Biochemist: Which surface of the target, Sphingomonas coenzyme PQQ synthesis protein D (PqqD), does this antibody Fv cover?

The target sequence is: MDTPVRRSTSAATAEIDGQLVALDINKGVCYGLNEVGTRIWGLIESPMSARAISAILVDEYDVDQTTAEEQTLDLILELLAAELAISA

The starting binder is: VH: QVQLVQSGPEVKKPGASVKVSCKASGYTFTSYAISWVRQAPGQGLEWLGWINPYDGKTNYAQKFQGRVTMTTDTSTSTASMELRSLRSDDTAVYYCARLGVPTDDEGLYEVDLGFDPWGQGTLVTVSS VL: DIQMTQSPVSLSASVGDRVTITCRASQSVGFLLNWYQQKPGRAPKLLIYYASFLQTGGPSRFSGRGSETEFSLTISSLQPEDFATYYCQQTVSTPFTFGQGTKLEIK

Computed backbone of the complex, before any changes:
């Protein structure tokens, strides 16, 4: 929750019909992001912890704190596993 | 093995309609979209549109809007494309091809936008 | 619509030659660029996806590079089976347009 993450330098992005996609240039695997995932991707352009991200999402999306924390952590773990994000 | 097998060649008169079918096997039919692409004799490739078998949503190239209808039958794993009001310049080989579709069900999901595989092609000849 | 322009339109080369085919997009397509190989009487076959990744089972002599608006396909040492027509295609927005094709012929 409190370890900052940021975008990997090996990630490239593009849009397809207005939806963000991210390519891991080492693996050749392309990933799509939903609306909340796209917002989180924007936030981790600079290092940010899951706790800080969750606070922003609670403010923006009419979601409770516990739900925001769980979903943010789940997505952050997916981004780390896909090597699209790194610990800062 | 992933395979797309198309219906046989068609000969039509101007003003008629044609329906080309494309039967899929070797993968989960509702997990991938089907695109239709044509190639007039000696010419390049022209995208007509795609259909998502999961929800039936379609996207047609504007050039064909109003003349094309794409459908799927999930019980037979078959996609179909109908082109109406045929003209002689609709003479072409018509291909179906598979592509992955973006989904927003999960936060992060894999996307596969190469067309692979292609059907063998269906020659449609429009002549008087 | 995004227009894809290939160059050259046709090319004659010998077995063993290094060949480069280019593709230019009328606006940025990021990395969403595919290359297809088509032999006469056959369906196109996916060769390169996401600008630079070789499709499984494809020969290592093929490589792709580029991003945004400028792309190329290189064959490092032509083989007899490489004489075909090559198409680029963008998949960033519908309609998913193709280049006009580059026919590669034996010299």
């Amino acid at each position: 929750m409190d370890t900052p993450v940021r975008r990997s330098t090996s990630a490239a992005t593009a849009e397809i019909d207005g939806q963000l996609v991210a390519l891991d240039i080492n693996k050749g695997v392309c990933y799509g992001l939903n609306e909340v995932g796209t917002r989180i991707w924007g936030l981790i352009e600079s290092p940010m912890s899951a706790r800080a991200i969750s606070a922003i999402l609670v403010d923006e999306y009419d979601v409770d704190q516990t739900t925001a924390e769980e979903q943010t952590l789940d997505l952050i773990l997916e981004l780390l596993a896909a090597e699209l994000a790194i610990s800062a | 093995q992933v395979q797309l097998v198309q219906s046989g060649p068609e000969v039509k008169k101007p003003g008629a309609s044609v329906k080309v079918s494309c039967k899929a096997s070797g993968y989960t039919f509702t997990s991938y979209a089907i695109s239709w692409v044509r190639q007039a004799p000696g010419q390049g490739l022209e995208w007509l549109g795609w259909i998502n078998p999961y929800d039936g949503k379609t996207n047609y190239a504007q050039k064909f809007q109003g003349r094309v209808t794409m459908t799927t039958d999930t019980s037979t794993s078959t996609a179909s494309m109908e082109l109406r009001s045929l003209r002689s310049d609709d003479t072409a080989v018509y291909y179906c091809a598979r592509l992955g579709v973006p989904t927003d069900d999960e936060g992060l999901y894999e996307v596969d936008l190469g067309f692979d595989p292609w059907g063998q092609g269906t020659l449609v000849t429009v002549s008087s | 619509d995004i227009q894809m322009t290939q160059s050259p339109v046709s090319l004659s080369a010998s077995v063993g030659d290094r060949v480069t085919i280019t593709c230019r997009a009328s606006q940025s397509v990021g990395f969403l660029l595919n290359w297809y190989q088509q032999k006469p009487g056959r369906a196109p076959k996916l060769l390169i996806y996401y600008a630079s990744f070789l499709q499984t089972g494809g020969p290592s002599r093929f490589s792709g590079r580029g991003s945004e608006t400028e792309f190329s396909l290189t064959i490092s040492s032509l083989q007899p089976e490489d004489f075909a027509t090559y198409y680029c295609q963008q998949t960033v927005s519908t309609p998913f347009t193709f280049g006009q094709g580059t026919k590669l012929e034996i010299k």

Structural biologist: It covers several strands, their connecting loops and the edge of neighboring helices. The heavy-chain CDR-H3 loop runs along target Cys30 to Asn34, while the light chain lies over the strands around target Ala14 and Leu23. Numbering is sequential along each chain. All structures and binding effects here are computed, not measured.

Biochemist: Taking the starting design as the reference, what does light-chain Leu32Arg do?

Structural biologist: Predicted binding is weaker. This CDR-L1 leucine rests against target Ala14 and Ile16, and the mutant cannot be placed reliably on the target. A charge probably suits that nonpolar patch poorly.

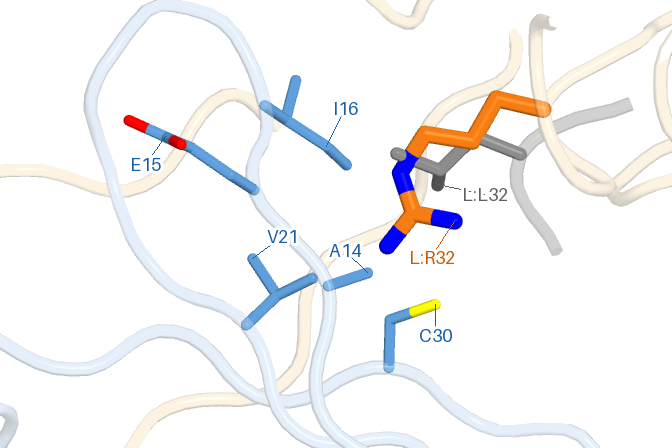
Light-chain Leu32Arg near target Ala14 and Ile16, with the old side chain gray, the new one orange and target residues blue. Only one of the repeated predictions is pictured each time, with dashes for its possible hydrogen bonds; the discussion ignores those that don't recur across predictions.

Biochemist: And heavy-chain Lys57Gly, in CDR-H2?

Structural biologist: Predicted binding is essentially unchanged. Neither residue makes lasting contact with the target, so the reference stays.

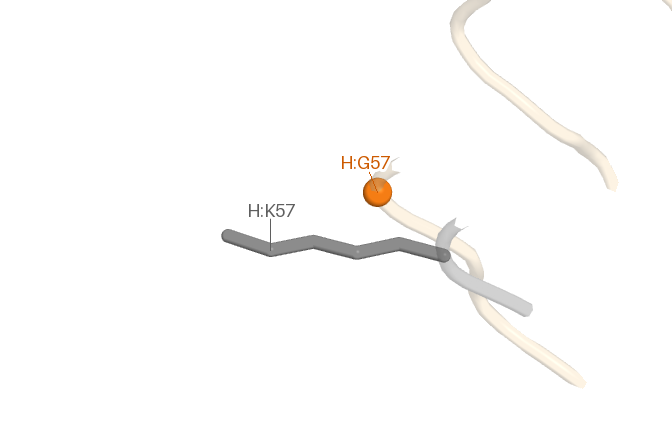
Heavy-chain Lys57Gly, with no target residue close enough to draw.

Biochemist: What about heavy-chain Glu106Arg, in CDR-H3?

Structural biologist: It gives stronger predicted binding and becomes the reference. The backbone hydrogen bond to target Asn34 persists, and arginine adds a salt bridge to target Glu78. Reversing the charge beside an acidic residue plausibly explains the gain.

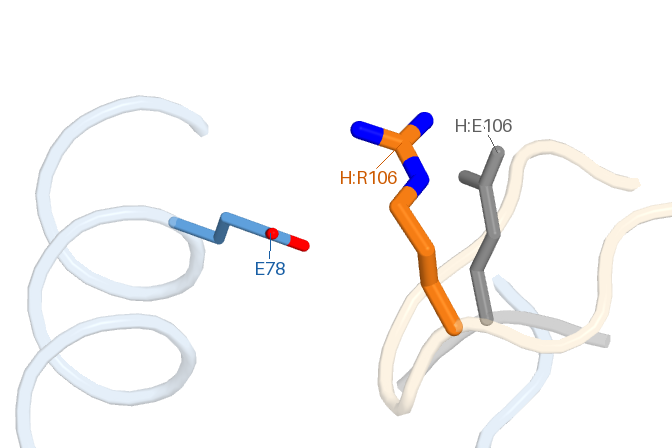
Heavy-chain Glu106Arg with target Glu78.

Biochemist: How do heavy-chain Asp105Gln and Tyr109Ile fare together?

Structural biologist: The pair weakens predicted binding. Asp105 only grazes target Asn34, whereas Tyr109 hydrogen-bonds to target Gln19, pairs backbones with Gly32 and lies against Gly32 and Leu33. The mutant has no dependable modelled arrangement, and the two effects cannot be separated.

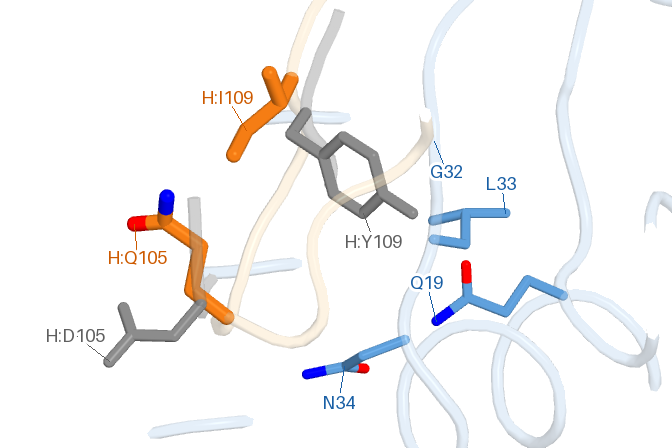
Heavy-chain Tyr109Ile and Asp105Gln near target Gln19, Gly32, Leu33 and Asn34.

Biochemist: And heavy-chain Tyr109Ser alone?

Structural biologist: Predicted binding holds about level, so the reference stands. Serine keeps the backbone bond to target Gly32 but loses the tyrosine's other contacts. Meanwhile heavy-chain Pro102 meets target Ile16, and the heavy-chain Thr103 backbone bonds to target Gln19, which may compensate.

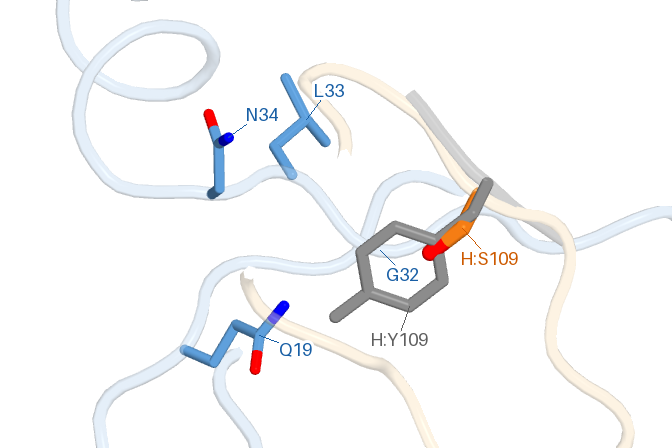
Heavy-chain Tyr109Ser near target Gln19, Gly32 and Leu33.

Biochemist: What happens with light-chain Tyr50Lys plus Phe96Asp?

Structural biologist: Predicted binding is much weaker. Tyr50, in CDR-L2, covers target Leu23, Gly28 and Cys30, and Phe96, in CDR-L3, touches target Ile16. With both rings exchanged for charges, no convincing complex emerges. Lost nonpolar contact is a likely cause, though either replacement could dominate.

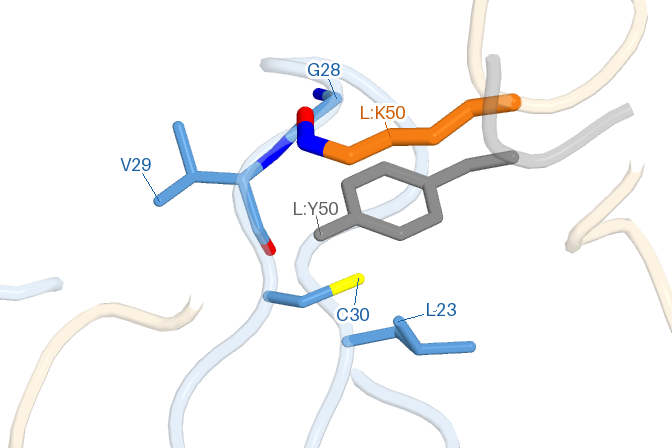
Light-chain Tyr50Lys near target Leu23, Gly28 and Cys30.

Biochemist: What about light-chain Phe53Gly, also in CDR-L2?

Structural biologist: This mutant has weaker predicted binding. The ring sits against target Leu23, Ile25 and Gly28, and glycine leaves no stable contact there. Target Asp17 also trades its bonds with light-chain Val92 and Thr94 for one with heavy-chain Asn59, suggesting that the binder shifts.

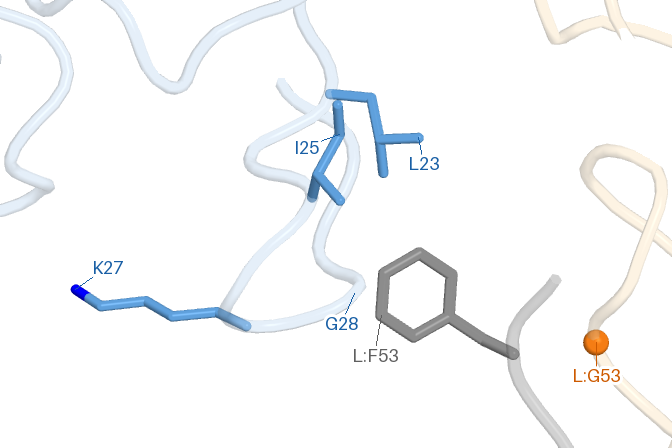
Light-chain Phe53Gly near target Leu23, Ile25 and Gly28.

Biochemist: And heavy-chain Pro102Leu with light-chain Val92Ile?

Structural biologist: Predicted binding is much stronger, and both enter the reference. In CDR-H3, leucine reaches target Ile16, where proline has no consistent contact. In CDR-L3, isoleucine keeps valine's backbone bond to target Asp17. Extra nonpolar burial may help, but neither replacement appears alone, so neither can take the credit.

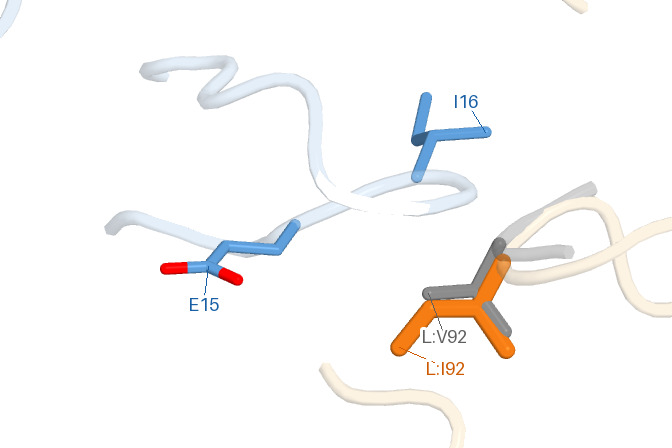
Light-chain Val92Ile near target Glu15 and Ile16.

Biochemist: How does light-chain Phe53Asn compare?

Structural biologist: It is far weaker in predicted binding. Like glycine, asparagine fails to hold target Leu23, Ile25 and Gly28, and heavy-chain Asn59 again bonds to target Asp17. Heavy-chain Leu102 also loses target Ile16, and light-chain Phe31 loses target Thr13 and Ala14. The ring seems to steady the wider interface.

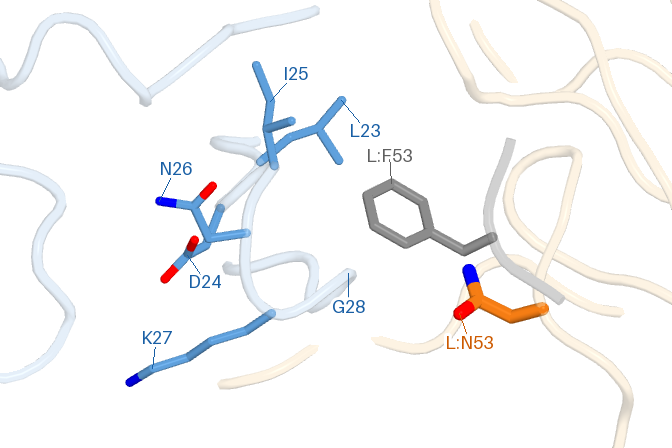
Light-chain Phe53Asn beside the target segment from Leu23 to Gly28.

Biochemist: What does heavy-chain Leu108Arg do?

Structural biologist: Predicted binding becomes much weaker, with no trustworthy placement of the binder. Leucine nestles among target Tyr31, Leu33, Glu78, Leu79 and Leu84. Despite the glutamate, this pocket is mostly hydrophobic and probably cannot accommodate a long, charged side chain.

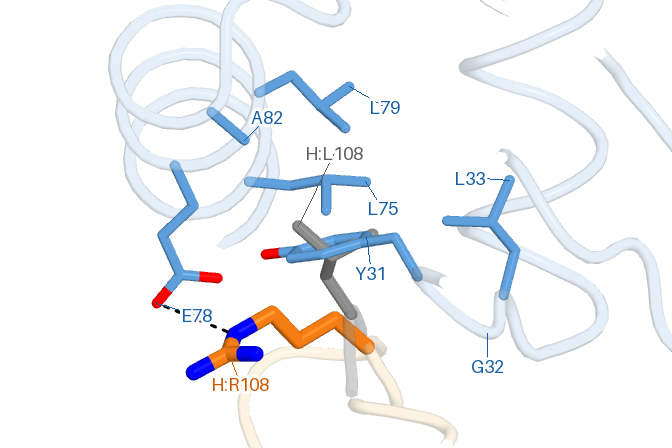
Heavy-chain Leu108Arg among target Tyr31, Leu33, Glu78 and Leu79.

Biochemist: And heavy-chain Gly107Leu with Val111Tyr?

Structural biologist: Together they make predicted binding far weaker. Both keep their backbone bonds, to target Asn34 and Cys30 respectively. Leucine adds contact with target Val36, Gly37, Gln71 and Leu75, and tyrosine spreads beyond Cys30 to Ile16, Val21 and Tyr31. However, light-chain Ile92 and Thr94 lose their bonds to target Asp17. The added bulk may push the binder out of position.

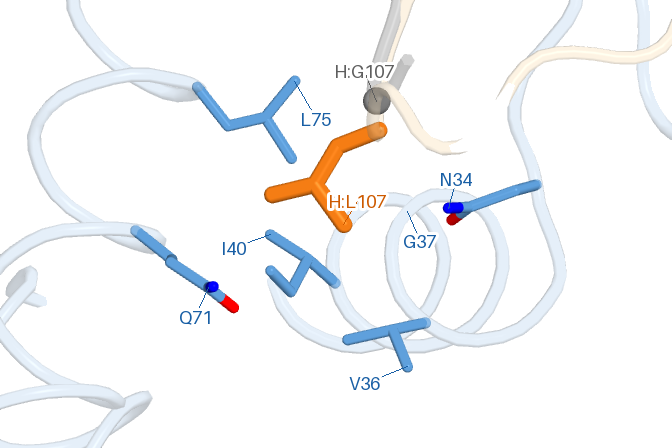
Heavy-chain Gly107Leu near target Asn34, Val36, Gly37, Gln71 and Leu75.

Biochemist: What about heavy-chain Gly107Pro by itself?

Structural biologist: There is little change in predicted binding, and glycine stays. Proline retains the backbone bond to target Asn34 and touches Leu75, so a compact side chain appears tolerable without offering a clear benefit.

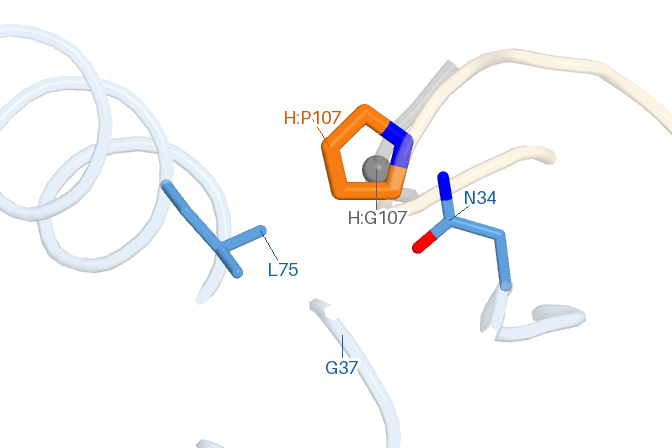
Heavy-chain Gly107Pro near target Asn34 and Leu75.

Biochemist: How does heavy-chain Tyr109Val fare?

Structural biologist: Much weaker binding is predicted. Valine preserves the backbone bond to target Gly32 but loses the ring's packing against Gly32 and Leu33. Serine loses that too without a penalty, so lost packing cannot be the whole explanation.

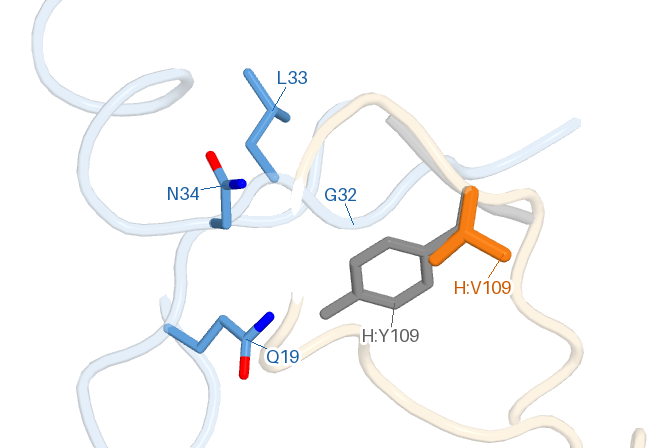
Heavy-chain Tyr109Val near target Gly32 and Leu33.

Biochemist: And heavy-chain Tyr109Arg?

Structural biologist: Again, predicted binding is far weaker. Only the backbone bond to target Gly32 survives at this position, while heavy-chain Leu102 leaves target Ile16 and heavy-chain Arg106 loses its bond to target Asn34. The serine mutant belongs to an earlier reference, with heavy-chain Pro102, so perhaps tolerance depends on the rest of the loop.

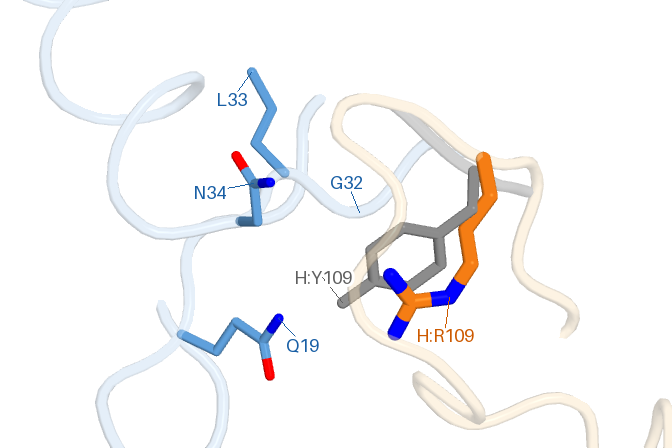
Heavy-chain Tyr109Arg near target Gly32, Leu33 and Asn34.

Biochemist: What comes of heavy-chain Asp104Glu, in CDR-H3?

Structural biologist: Predicted binding is stronger, making this the reference. Aspartate just brushes target Asn34. Glutamate lies against it, bonds to it through its own backbone, and hydrogen-bonds to the backbone of target Glu35. The extra reach apparently outweighs the loss of light-chain Thr94's bonds to target Asp17.

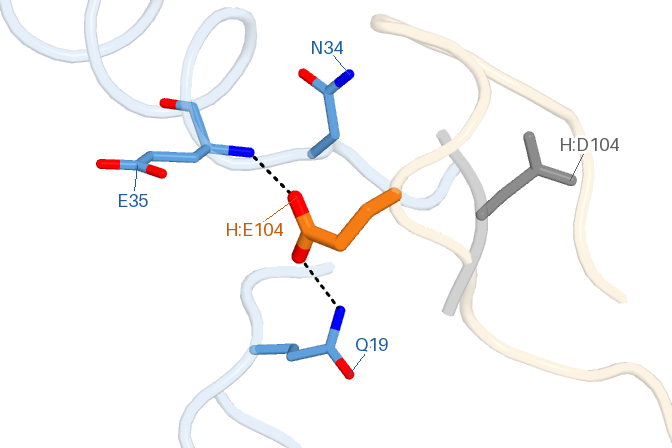
Heavy-chain Asp104Glu near target Asn34 and Glu35, with the old binder laid onto the new pose.

Biochemist: What about light-chain Phe31Ser, in CDR-L1?

Structural biologist: The replacement leaves predicted binding much weaker. Phenylalanine spans target Ala12, Thr13, Ala14, Leu23 and Cys30, whereas serine holds none, presumably being too small and polar. Heavy-chain Leu102 loses target Ile16 and Gln19, and light-chain Tyr50 loses target Cys30. New contacts, from heavy-chain Leu113 to target Cys30 and light-chain Tyr49 to the target Gly28 backbone, do not compensate.

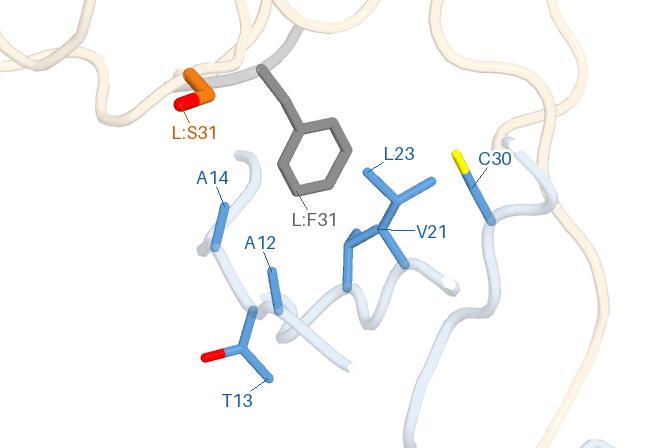
Light-chain Phe31Ser near target Ala12, Thr13, Ala14, Leu23 and Cys30.

Biochemist: And heavy-chain Val111Met?

Structural biologist: Predicted binding turns out far weaker. Methionine keeps the backbone bond to target Cys30, but its packing moves from Cys30 and Tyr31 to Val21, Tyr31 and Gly32, and heavy-chain Leu102 loses target Ile16. The site may favor a short, branched side chain, which would also fit the mutant containing tyrosine here.

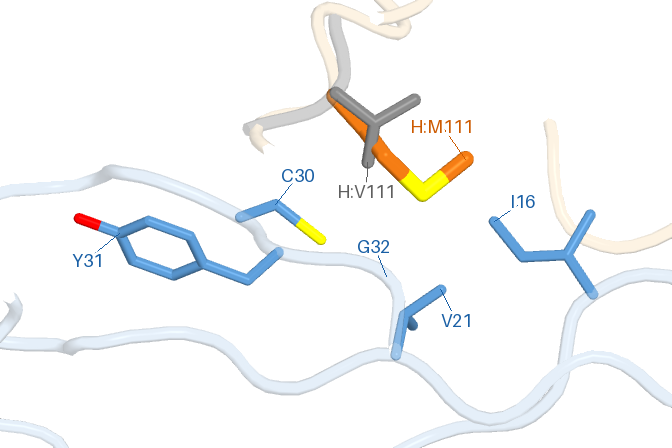
Heavy-chain Val111Met near target Val21, Cys30, Tyr31 and Gly32.

Biochemist: Which design is best overall?

Structural biologist: The one combining heavy-chain Pro102Leu, Asp104Glu and Glu106Arg with light-chain Val92Ile. Its predicted binding is much stronger than the starting design's, and its interface is modelled with confidence.

Its sequence is: VH: QVQLVQSGPEVKKPGASVKVSCKASGYTFTSYAISWVRQAPGQGLEWLGWINPYDGKTNYAQKFQGRVTMTTDTSTSTASMELRSLRSDDTAVYYCARLGVLTEDRGLYEVDLGFDPWGQGTLVTVSS VL: DIQMTQSPVSLSASVGDRVTITCRASQSVGFLLNWYQQKPGRAPKLLIYYASFLQTGGPSRFSGRGSETEFSLTISSLQPEDFATYYCQQTISTPFTFGQGTKLEIK

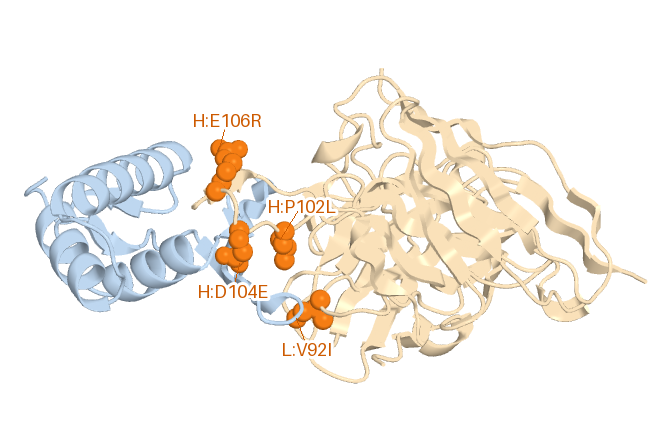
The final complex, with the target pale blue, the binder pale orange and side chains differing from the start as orange spheres.

Biochemist: So what does this target want from a binder?

Structural biologist: The predictions favor a CDR-H3 whose backbone pairs with target Cys30, Gly32 and Asn34, with heavy-chain Leu108 in the hydrophobic pocket, a compact Val111, glycine or proline at 107, and Tyr109 as the safest choice at its position. They favor heavy-chain Glu104 reaching the target Glu35 backbone, and Arg106 near target Glu78, although that salt bridge is not evident in the final model. Heavy-chain Leu102 and light-chain Ile92 are supported only as a pair.

Over the target's strands, they favor large nonpolar side chains: light-chain Phe31, Leu32 and Phe53, and probably Tyr50 and Phe96. They argue against putting charges on these patches or in the pocket, shrinking the rings at light-chain 31 and 53, and enlarging heavy-chain Val111, even when a bigger residue touches more of the target.